Sidechain substitutions in a nanobody against a SUKH-4 immunity protein

The target is a SUKH-4 immunity protein from Micromonosporaceae: MNDHHGGAWTLHRSDDGGVLADLVVNGGDFPWLYARVDPREGLAEVRPLFVEELRLLDGIDEDVESWEHAYEAVRNAVTLRYPDGQEVPEFLLHIDGNEAWWRWSDEPFDEQNA

The starting nanobody, numbered sequentially along its chain, is: QVQLVESGGGMVQPGGSLRLSCAASGFTLIAYDDHWVRRAPGKGPEWVSTIDNLSGFTSYADSVEGRFTISRDNAKNTLYLQMNSLKPEDTALYYCAKSFKRRRGDVTVYWGQGTQVTVSS

Folding the sequences together gives this model.
Amino acid sequence: MNDHHGGAWTLHRSDDGGVLADLVVNGGDFPWLYARVDPREGLAEVRPLFVEELRLLDGIDEDVESWEHAYEAVRNAVTLRYPDGQEVPEFLLHIDGNEAWWRWSDEPFDEQNA
Amino acid sequence: QVQLVESGGGMVQPGGSLRLSCAASGFTLIAYDDHWVRRAPGKGPEWVSTIDNLSGFTSYADSVEGRFTISRDNAKNTLYLQMNSLKPEDTALYYCAKSFKRRRGDVTVYWGQGTQVTVSS
């Protein structure tokens, strides 16, 4: 987790791999990273998914299922890549305006070993 | 409605073992980290162990490393603490906790009611 090189992570559209945003790391609070979002063409198409997910996050204590559905929509629409371009196997990513914060795993999630 | 219920505490002789459980309801796995925290008589809370639910990374306080193991069963939404080689100084009320970062600098923590562990001869 300490091999990030200080470069930008990138957000990509799942269906065609197009770059949606650069995530320029400006802080961290292990296991979370914080970044400025530098948008590229196409980010606007997925932004409503992040807005809805974050809105439901505020009420997650009352309605976990709605948040889980909204977050699955995010995960189906985008992938996250390390500064070296490799795909991040699992991540929890939030975007609010031009700020992003996320945590991740270098391994695919395995319910039996988590 | 989110709930955390600890169990598995009890009285045990030094050198013995106990397994604590924390049943959770109303939580999604990937949104929260899981912790064990203990409170010995007359002392403040002491962090014991954490599991990062997304990566599976575990960490332990120096005082318990090598003796305690945190784990979870995702199908049962249950967190465990296996405690081996127990010492009198491990006597405490043990809490499970789930933490959740809503935004930068904004962490919410949910606590169970605690389960008592008493190690004495």

All structures and binding effects here are model predictions, and experiments might show something different.

We begin in the binder's framework, where Tyr110 rests against target Asp61 and hydrogen-bonds to it. What does Tyr110Pro do?

Prediction: The variant is expected to bind more weakly, and it cannot be placed reliably on the target. Proline has no hydroxyl to offer the aspartate and may also distort the backbone beside CDR3.

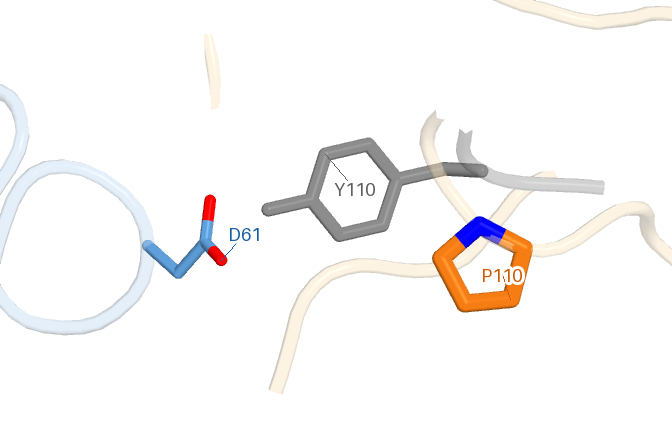
Tyr110Pro near target Asp61, overlaid on the earlier pose, with the old side chain gray, the new one orange and the target blue. Dashes in these pictures mark polar contacts in a single prediction; a bond that most other predictions lack is treated as absent in the text.

In CDR2, binder Leu54 nestles among target Glu90, Phe91, Arg103 and Trp104. How does Leu54Val compare?

Prediction: The calculation disfavors it and settles on no clear binding arrangement. Valine is still hydrophobic, but probably too short to fill the same space. We stay with the starting design.

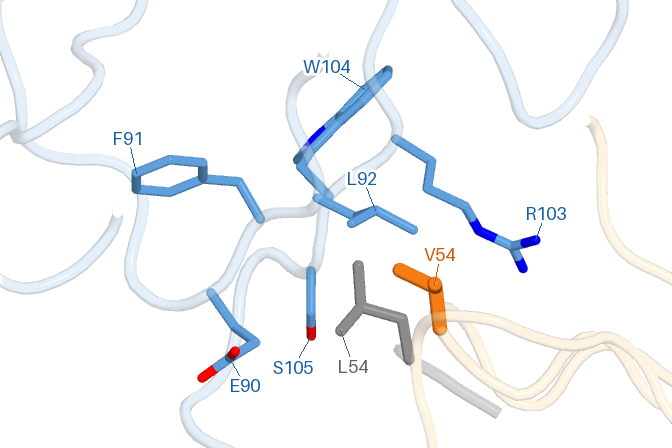
Leu54Val with target Glu90, Phe91, Arg103 and Trp104.

The binder's own Arg103, in CDR3, forms a salt bridge with target Asp96 and lies against target Trp101. What happens with Arg103Gly?

Prediction: Computed binding is far stronger, and this becomes the best design so far. Glycine only grazes target Tyr34 and Trp101. Binder Arg102 now meets target Leu54, while binder Gln1 loses its backbone hydrogen bond to target Asp61. A small, flexible residue may let the loop settle in a way that outweighs the salt bridge.

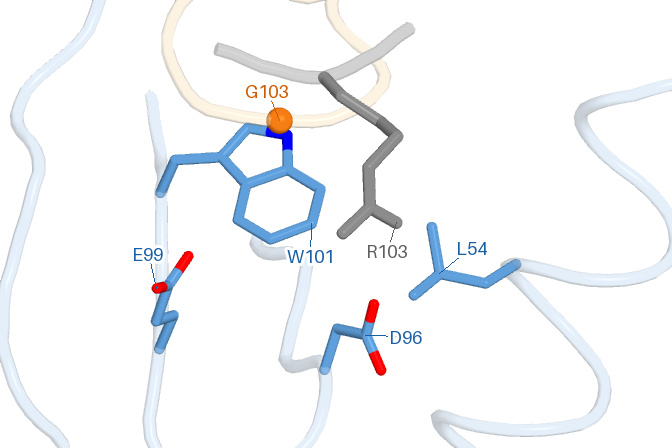
Arg103Gly with target Leu54, Asp96, Glu99 and Trp101.

Nearby, binder Lys101 pairs with target Asp29, hydrogen-bonds to Tyr34 and touches Trp32 and Trp101, its backbone also bonding to the latter. What should we expect from Lys101Phe?

Prediction: This variant is expected to bind far more weakly than the Gly103 design, with no dependable model of the complex. A rigid aromatic ring may not fit where the slender lysine passes among the target's rings.

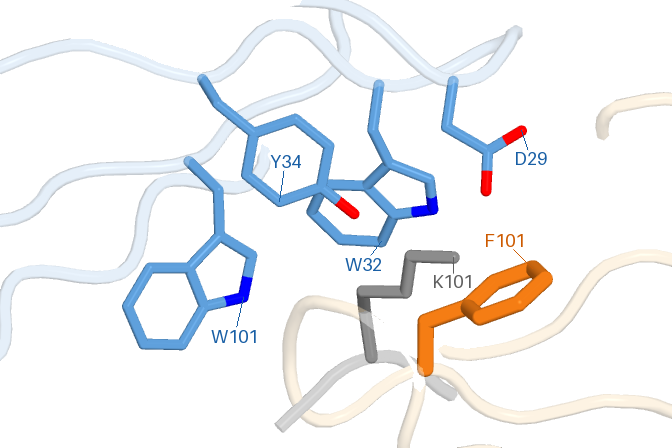
Lys101Phe with target Asp29, Trp32, Tyr34 and Trp101.

Binder Leu29 only brushes target Arg103 and Glu111, while binder Arg104 hydrogen-bonds to target Asn26 and leans on Tyr34. How do Leu29Ser and Arg104Thr fare together?

Prediction: The pair is disfavored by the calculation. Ser29 makes only faint contact around target Trp67, and Thr104 touches target Tyr34 and Trp101, with a backbone hydrogen bond to Tyr34. Binder Arg102 loses its packing against target Leu54 and Asp58. Either loop may have shifted, and this round cannot separate the two substitutions.

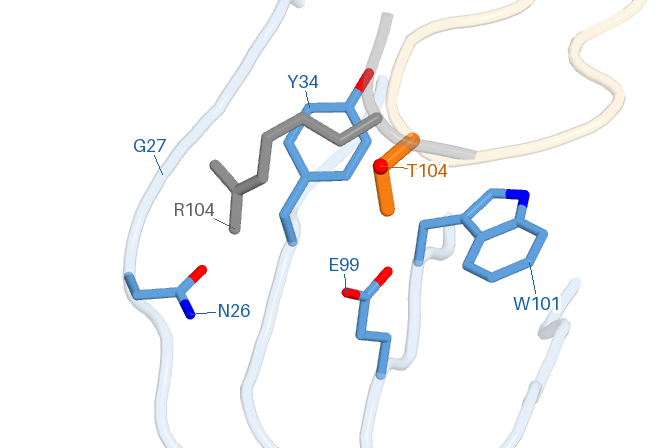
Arg104Thr with target Asn26, Tyr34 and Trp101.

Return to binder Leu54, which in the best design so far touches target Phe109 as well as Glu90, Phe91, Arg103 and Trp104. What does Leu54Gln bring?

Prediction: Modelled binding is weaker. Glutamine hydrogen-bonds to the backbone of target Phe91 and Leu92 but leaves Arg103 and Trp104, and binder Arg102 stops packing against target Asp58. Taken with valine, this suggests that the site prefers both leucine's reach and its nonpolar character.

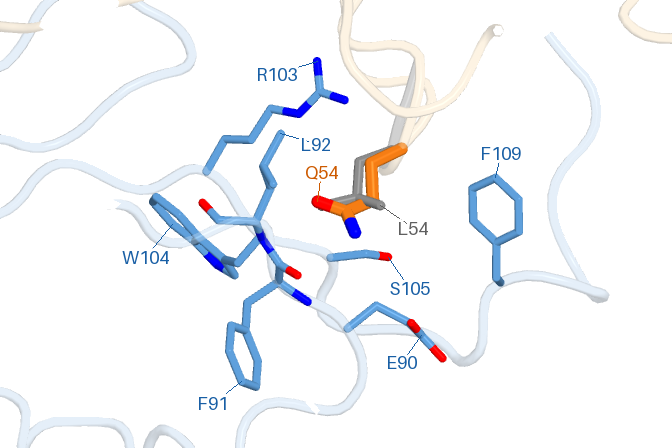
Leu54Gln with target Glu90, Phe91, Leu92, Arg103, Trp104 and Phe109.

Binder Lys101 still reaches target Asp29 past Trp32, Tyr34 and Trp101. What about Lys101Trp?

Prediction: The calculation strongly disfavors it and yields no trustworthy placement. As with phenylalanine, aromatic bulk is a plausible cause.

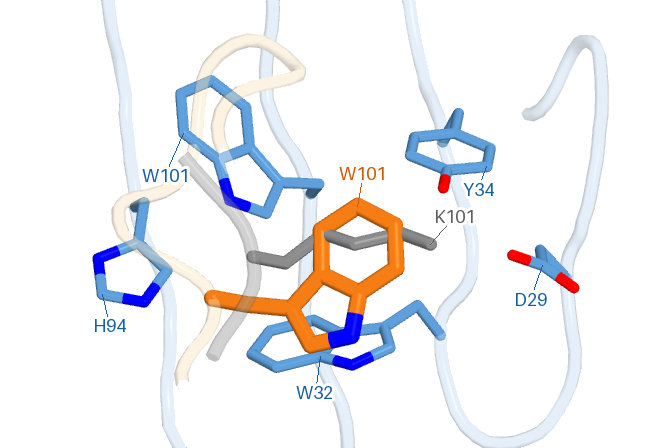
Lys101Trp overlaid on the earlier pose, with target Asp29, Trp32, Tyr34, His94 and Trp101.

In CDR1, binder Ile30 sits against target Trp67 and Tyr71, and its backbone hydrogen-bonds to target Arg103. Which way does Ile30Pro move binding?

Prediction: Computed binding is far weaker. The backbone bond survives, but both aromatic contacts disappear, as does the contact between binder Arg102 and target Leu54. Proline probably covers this hydrophobic surface poorly and may reshape the loop.

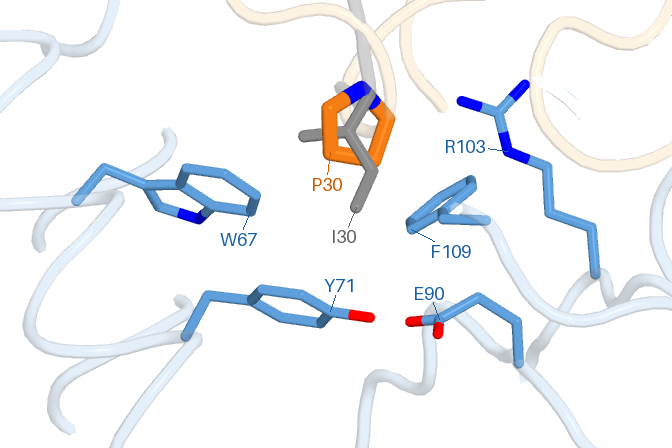
Ile30Pro with target Trp67, Tyr71 and Arg103.

Binder Gly103 has only glancing contact with target Tyr34 and Trp101. What follows from adding a hydrophobic side chain with Gly103Leu?

Prediction: The variant is expected to bind far more weakly, and its position on the target is uncertain. Since arginine and leucine both trail glycine by a wide margin, the loop likely needs either the space or the backbone angles that glycine allows.

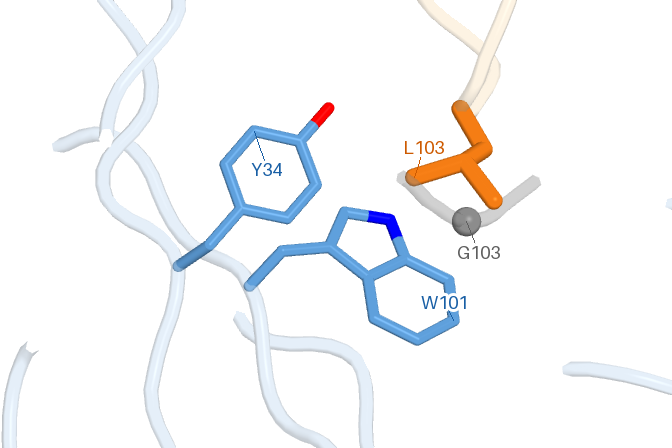
Gly103Leu with target Tyr34 and Trp101.

Binder Thr28 touches target Val64 and hydrogen-bonds to Glu68, while binder Phe57 rests on target Phe30. What is the joint effect of Thr28Ser and Phe57Gly?

Prediction: The calculation strongly favors the pair, and both join Gly103 in the best design so far. Yet Ser28 and Gly57 scarcely reach the old partners, and binder Ile30 loses contact with target Tyr71. The contacts do not explain the gain, and neither substitution can be credited alone.

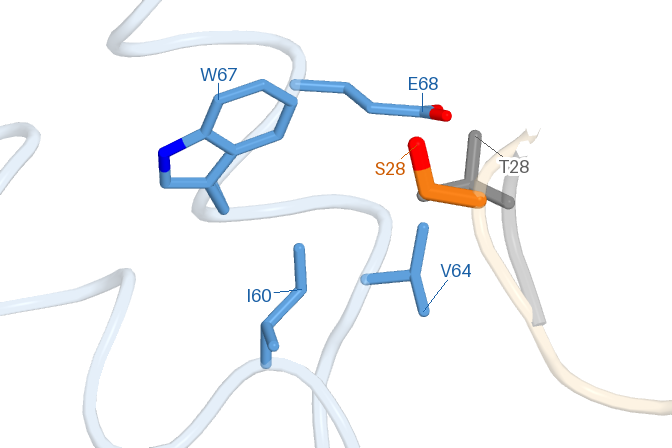
Thr28Ser with target Ile60, Val64, Trp67 and Glu68.

Binder Asp33 lies against target Pro31 and Arg103, forming a salt bridge with that arginine and a hydrogen bond with target Trp32. How does Asp33Val fare?

Prediction: Modelled binding is stronger, so Val33 is carried forward too. It packs against target Pro31, Trp32 and Arg103. Binder Ile30 regains target Tyr71 and binder Lys101 packs against target Tyr34, though binder Arg102 loses a salt bridge to target Asp96. Burying a charge means stripping away its water, a cost that aspartate's polar bonds may not repay in this largely nonpolar spot.

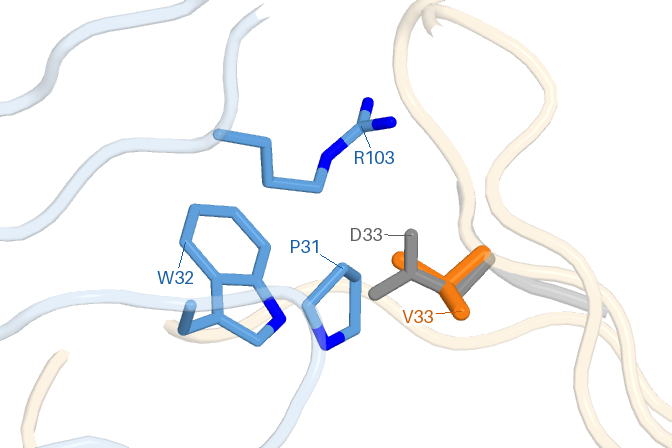
Asp33Val with target Pro31, Trp32 and Arg103.

In this new design, binder Arg104 still bonds to target Asn26 and touches Tyr34. What does Arg104Val do?

Prediction: Computed binding is about the same, and arginine stays. Valine keeps the Tyr34 contact but not the Asn26 bond, and binder Lys101 loses its salt bridge to target Asp29. Neither polar link appears decisive.

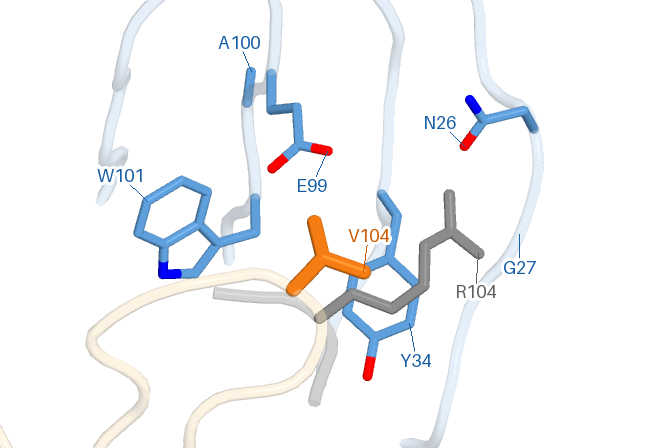
Arg104Val with target Asn26, Tyr34 and Trp101.

Binder Phe100, in CDR3, covers Leu57 and Ile60 on a helical part of the target. What comes of Phe100Pro?

Prediction: The variant is expected to bind more weakly. Proline merely skims target Trp32, Leu57 and His94. Binder Lys101 shifts its packing from target Tyr34 to Trp101, binder Arg102 reaches target Leu57, and binder Asn74 loses its hydrogen bond to target Asn113. The rearrangement probably cannot replace the ring's hydrophobic coverage.

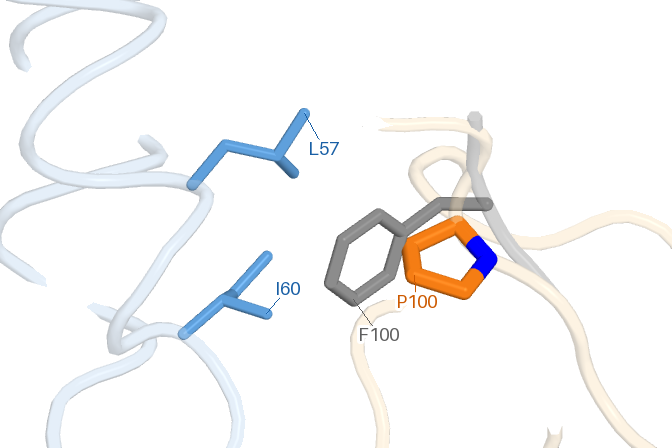
Phe100Pro with target Leu57 and Ile60.

Now take binder Lys101, which engages target Asp29, Trp32, Tyr34 and Trp101, together with binder Arg104, at target Asn26 and Tyr34. Where do Lys101Pro and Arg104Pro leave us?

Prediction: The calculation has no clear preference, and the best design so far stands. Pro101 gives up the salt bridge and the Tyr34 hydrogen bond, but packs against all three aromatic residues and keeps the backbone bond to target Trp101. Pro104 touches target Tyr34 and Glu99, while binder Asn74 loses its bond to target Asn113. The substitutions could offset each other, but the result suggests that fit matters more than charge at binder position 101.

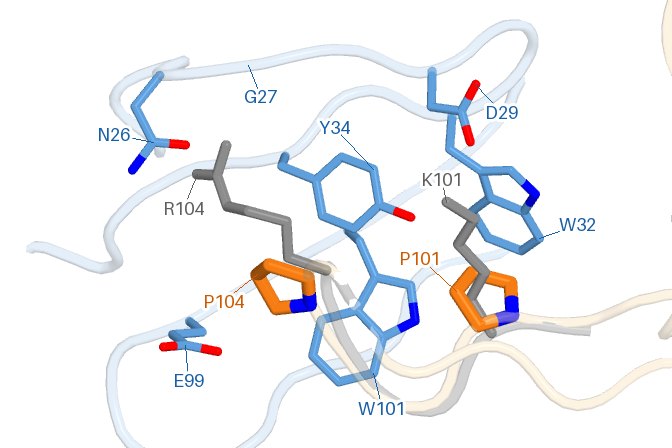
Lys101Pro and Arg104Pro with target Asn26, Asp29, Trp32, Tyr34, Glu99 and Trp101.

In CDR2, binder Asp52 touches target Pro31 and forms a salt bridge with target Arg103. What does the extra carbon of Asp52Glu do?

Prediction: Modelled binding is essentially unchanged, so aspartate remains. Glutamate makes the same contacts, and the backbone of binder Ala31 gains a hydrogen bond to target Arg103. That flexible arginine seems able to accommodate either acid.

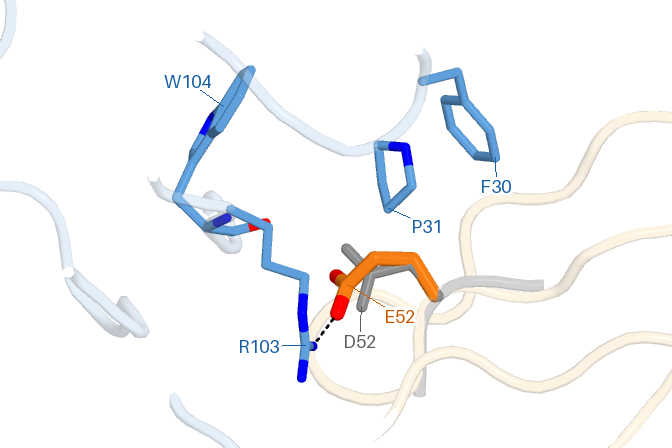
Asp52Glu with target Phe30, Pro31, Arg103 and Trp104.

Binder Arg102 lies along target Leu54 and forms a salt bridge with target Asp58. How does Arg102Asn compare?

Prediction: It is expected to bind about as tightly and is not adopted. Asparagine leaves target Leu54 but hydrogen-bonds to Asp58, so a neutral polar partner may be enough here.

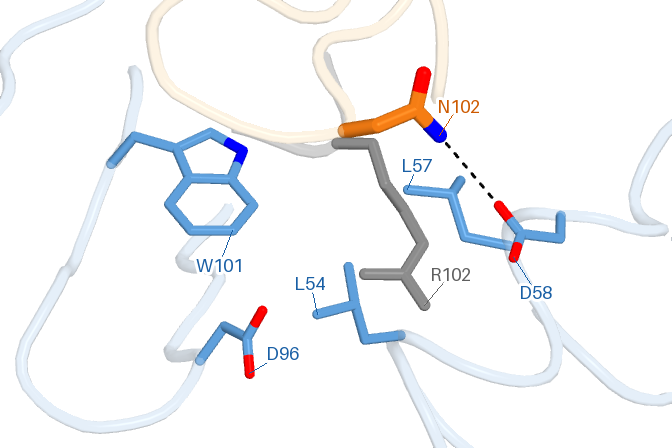
Arg102Asn with target Leu54, Leu57 and Asp58.

The best design overall carries Thr28Ser, Asp33Val, Phe57Gly and Arg103Gly. It has a confidently modelled interface and is predicted to bind far more tightly than the start. Its sequence is: QVQLVESGGGMVQPGGSLRLSCAASGFSLIAYVDHWVRRAPGKGPEWVSTIDNLSGGTSYADSVEGRFTISRDNAKNTLYLQMNSLKPEDTALYYCAKSFKRGRGDVTVYWGQGTQVTVSS

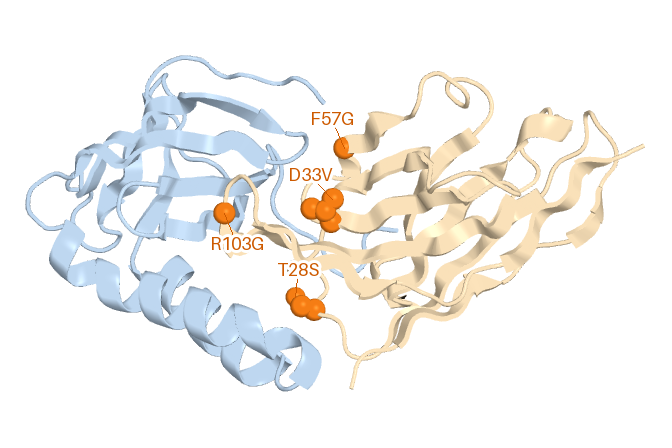
The final complex, with the target pale blue, the binder pale orange and the side chains that differ from the start as orange spheres.

What, then, does this target want from a binder? The predictions favor well-fitted hydrophobic side chains on all three loops: Ile30 against target Trp67, Tyr71 and Phe109; Val33 against target Pro31, Trp32 and Arg103; Leu54 around target Phe91 and Trp104; and Phe100 over target Leu57 and Ile60. They also favor glycine at binder position 103, and Ser28 with Gly57, which are tested only as a pair.

The charged positions look more forgiving. Either acid at binder position 52 pairs with target Arg103, position 102 accepts asparagine, and position 104 accepts valine against target Tyr34. Binder position 101 suits lysine, or proline when 104 is also proline.

In the binder, the predictions argue against aromatic bulk at 101, large side chains at 103, a shorter or polar residue at 54, aspartate at 33, proline at 30, 100 or 110, and Ser29 combined with Thr104. On this surface they generally reward shape and nonpolar packing more than the keeping of any one salt bridge.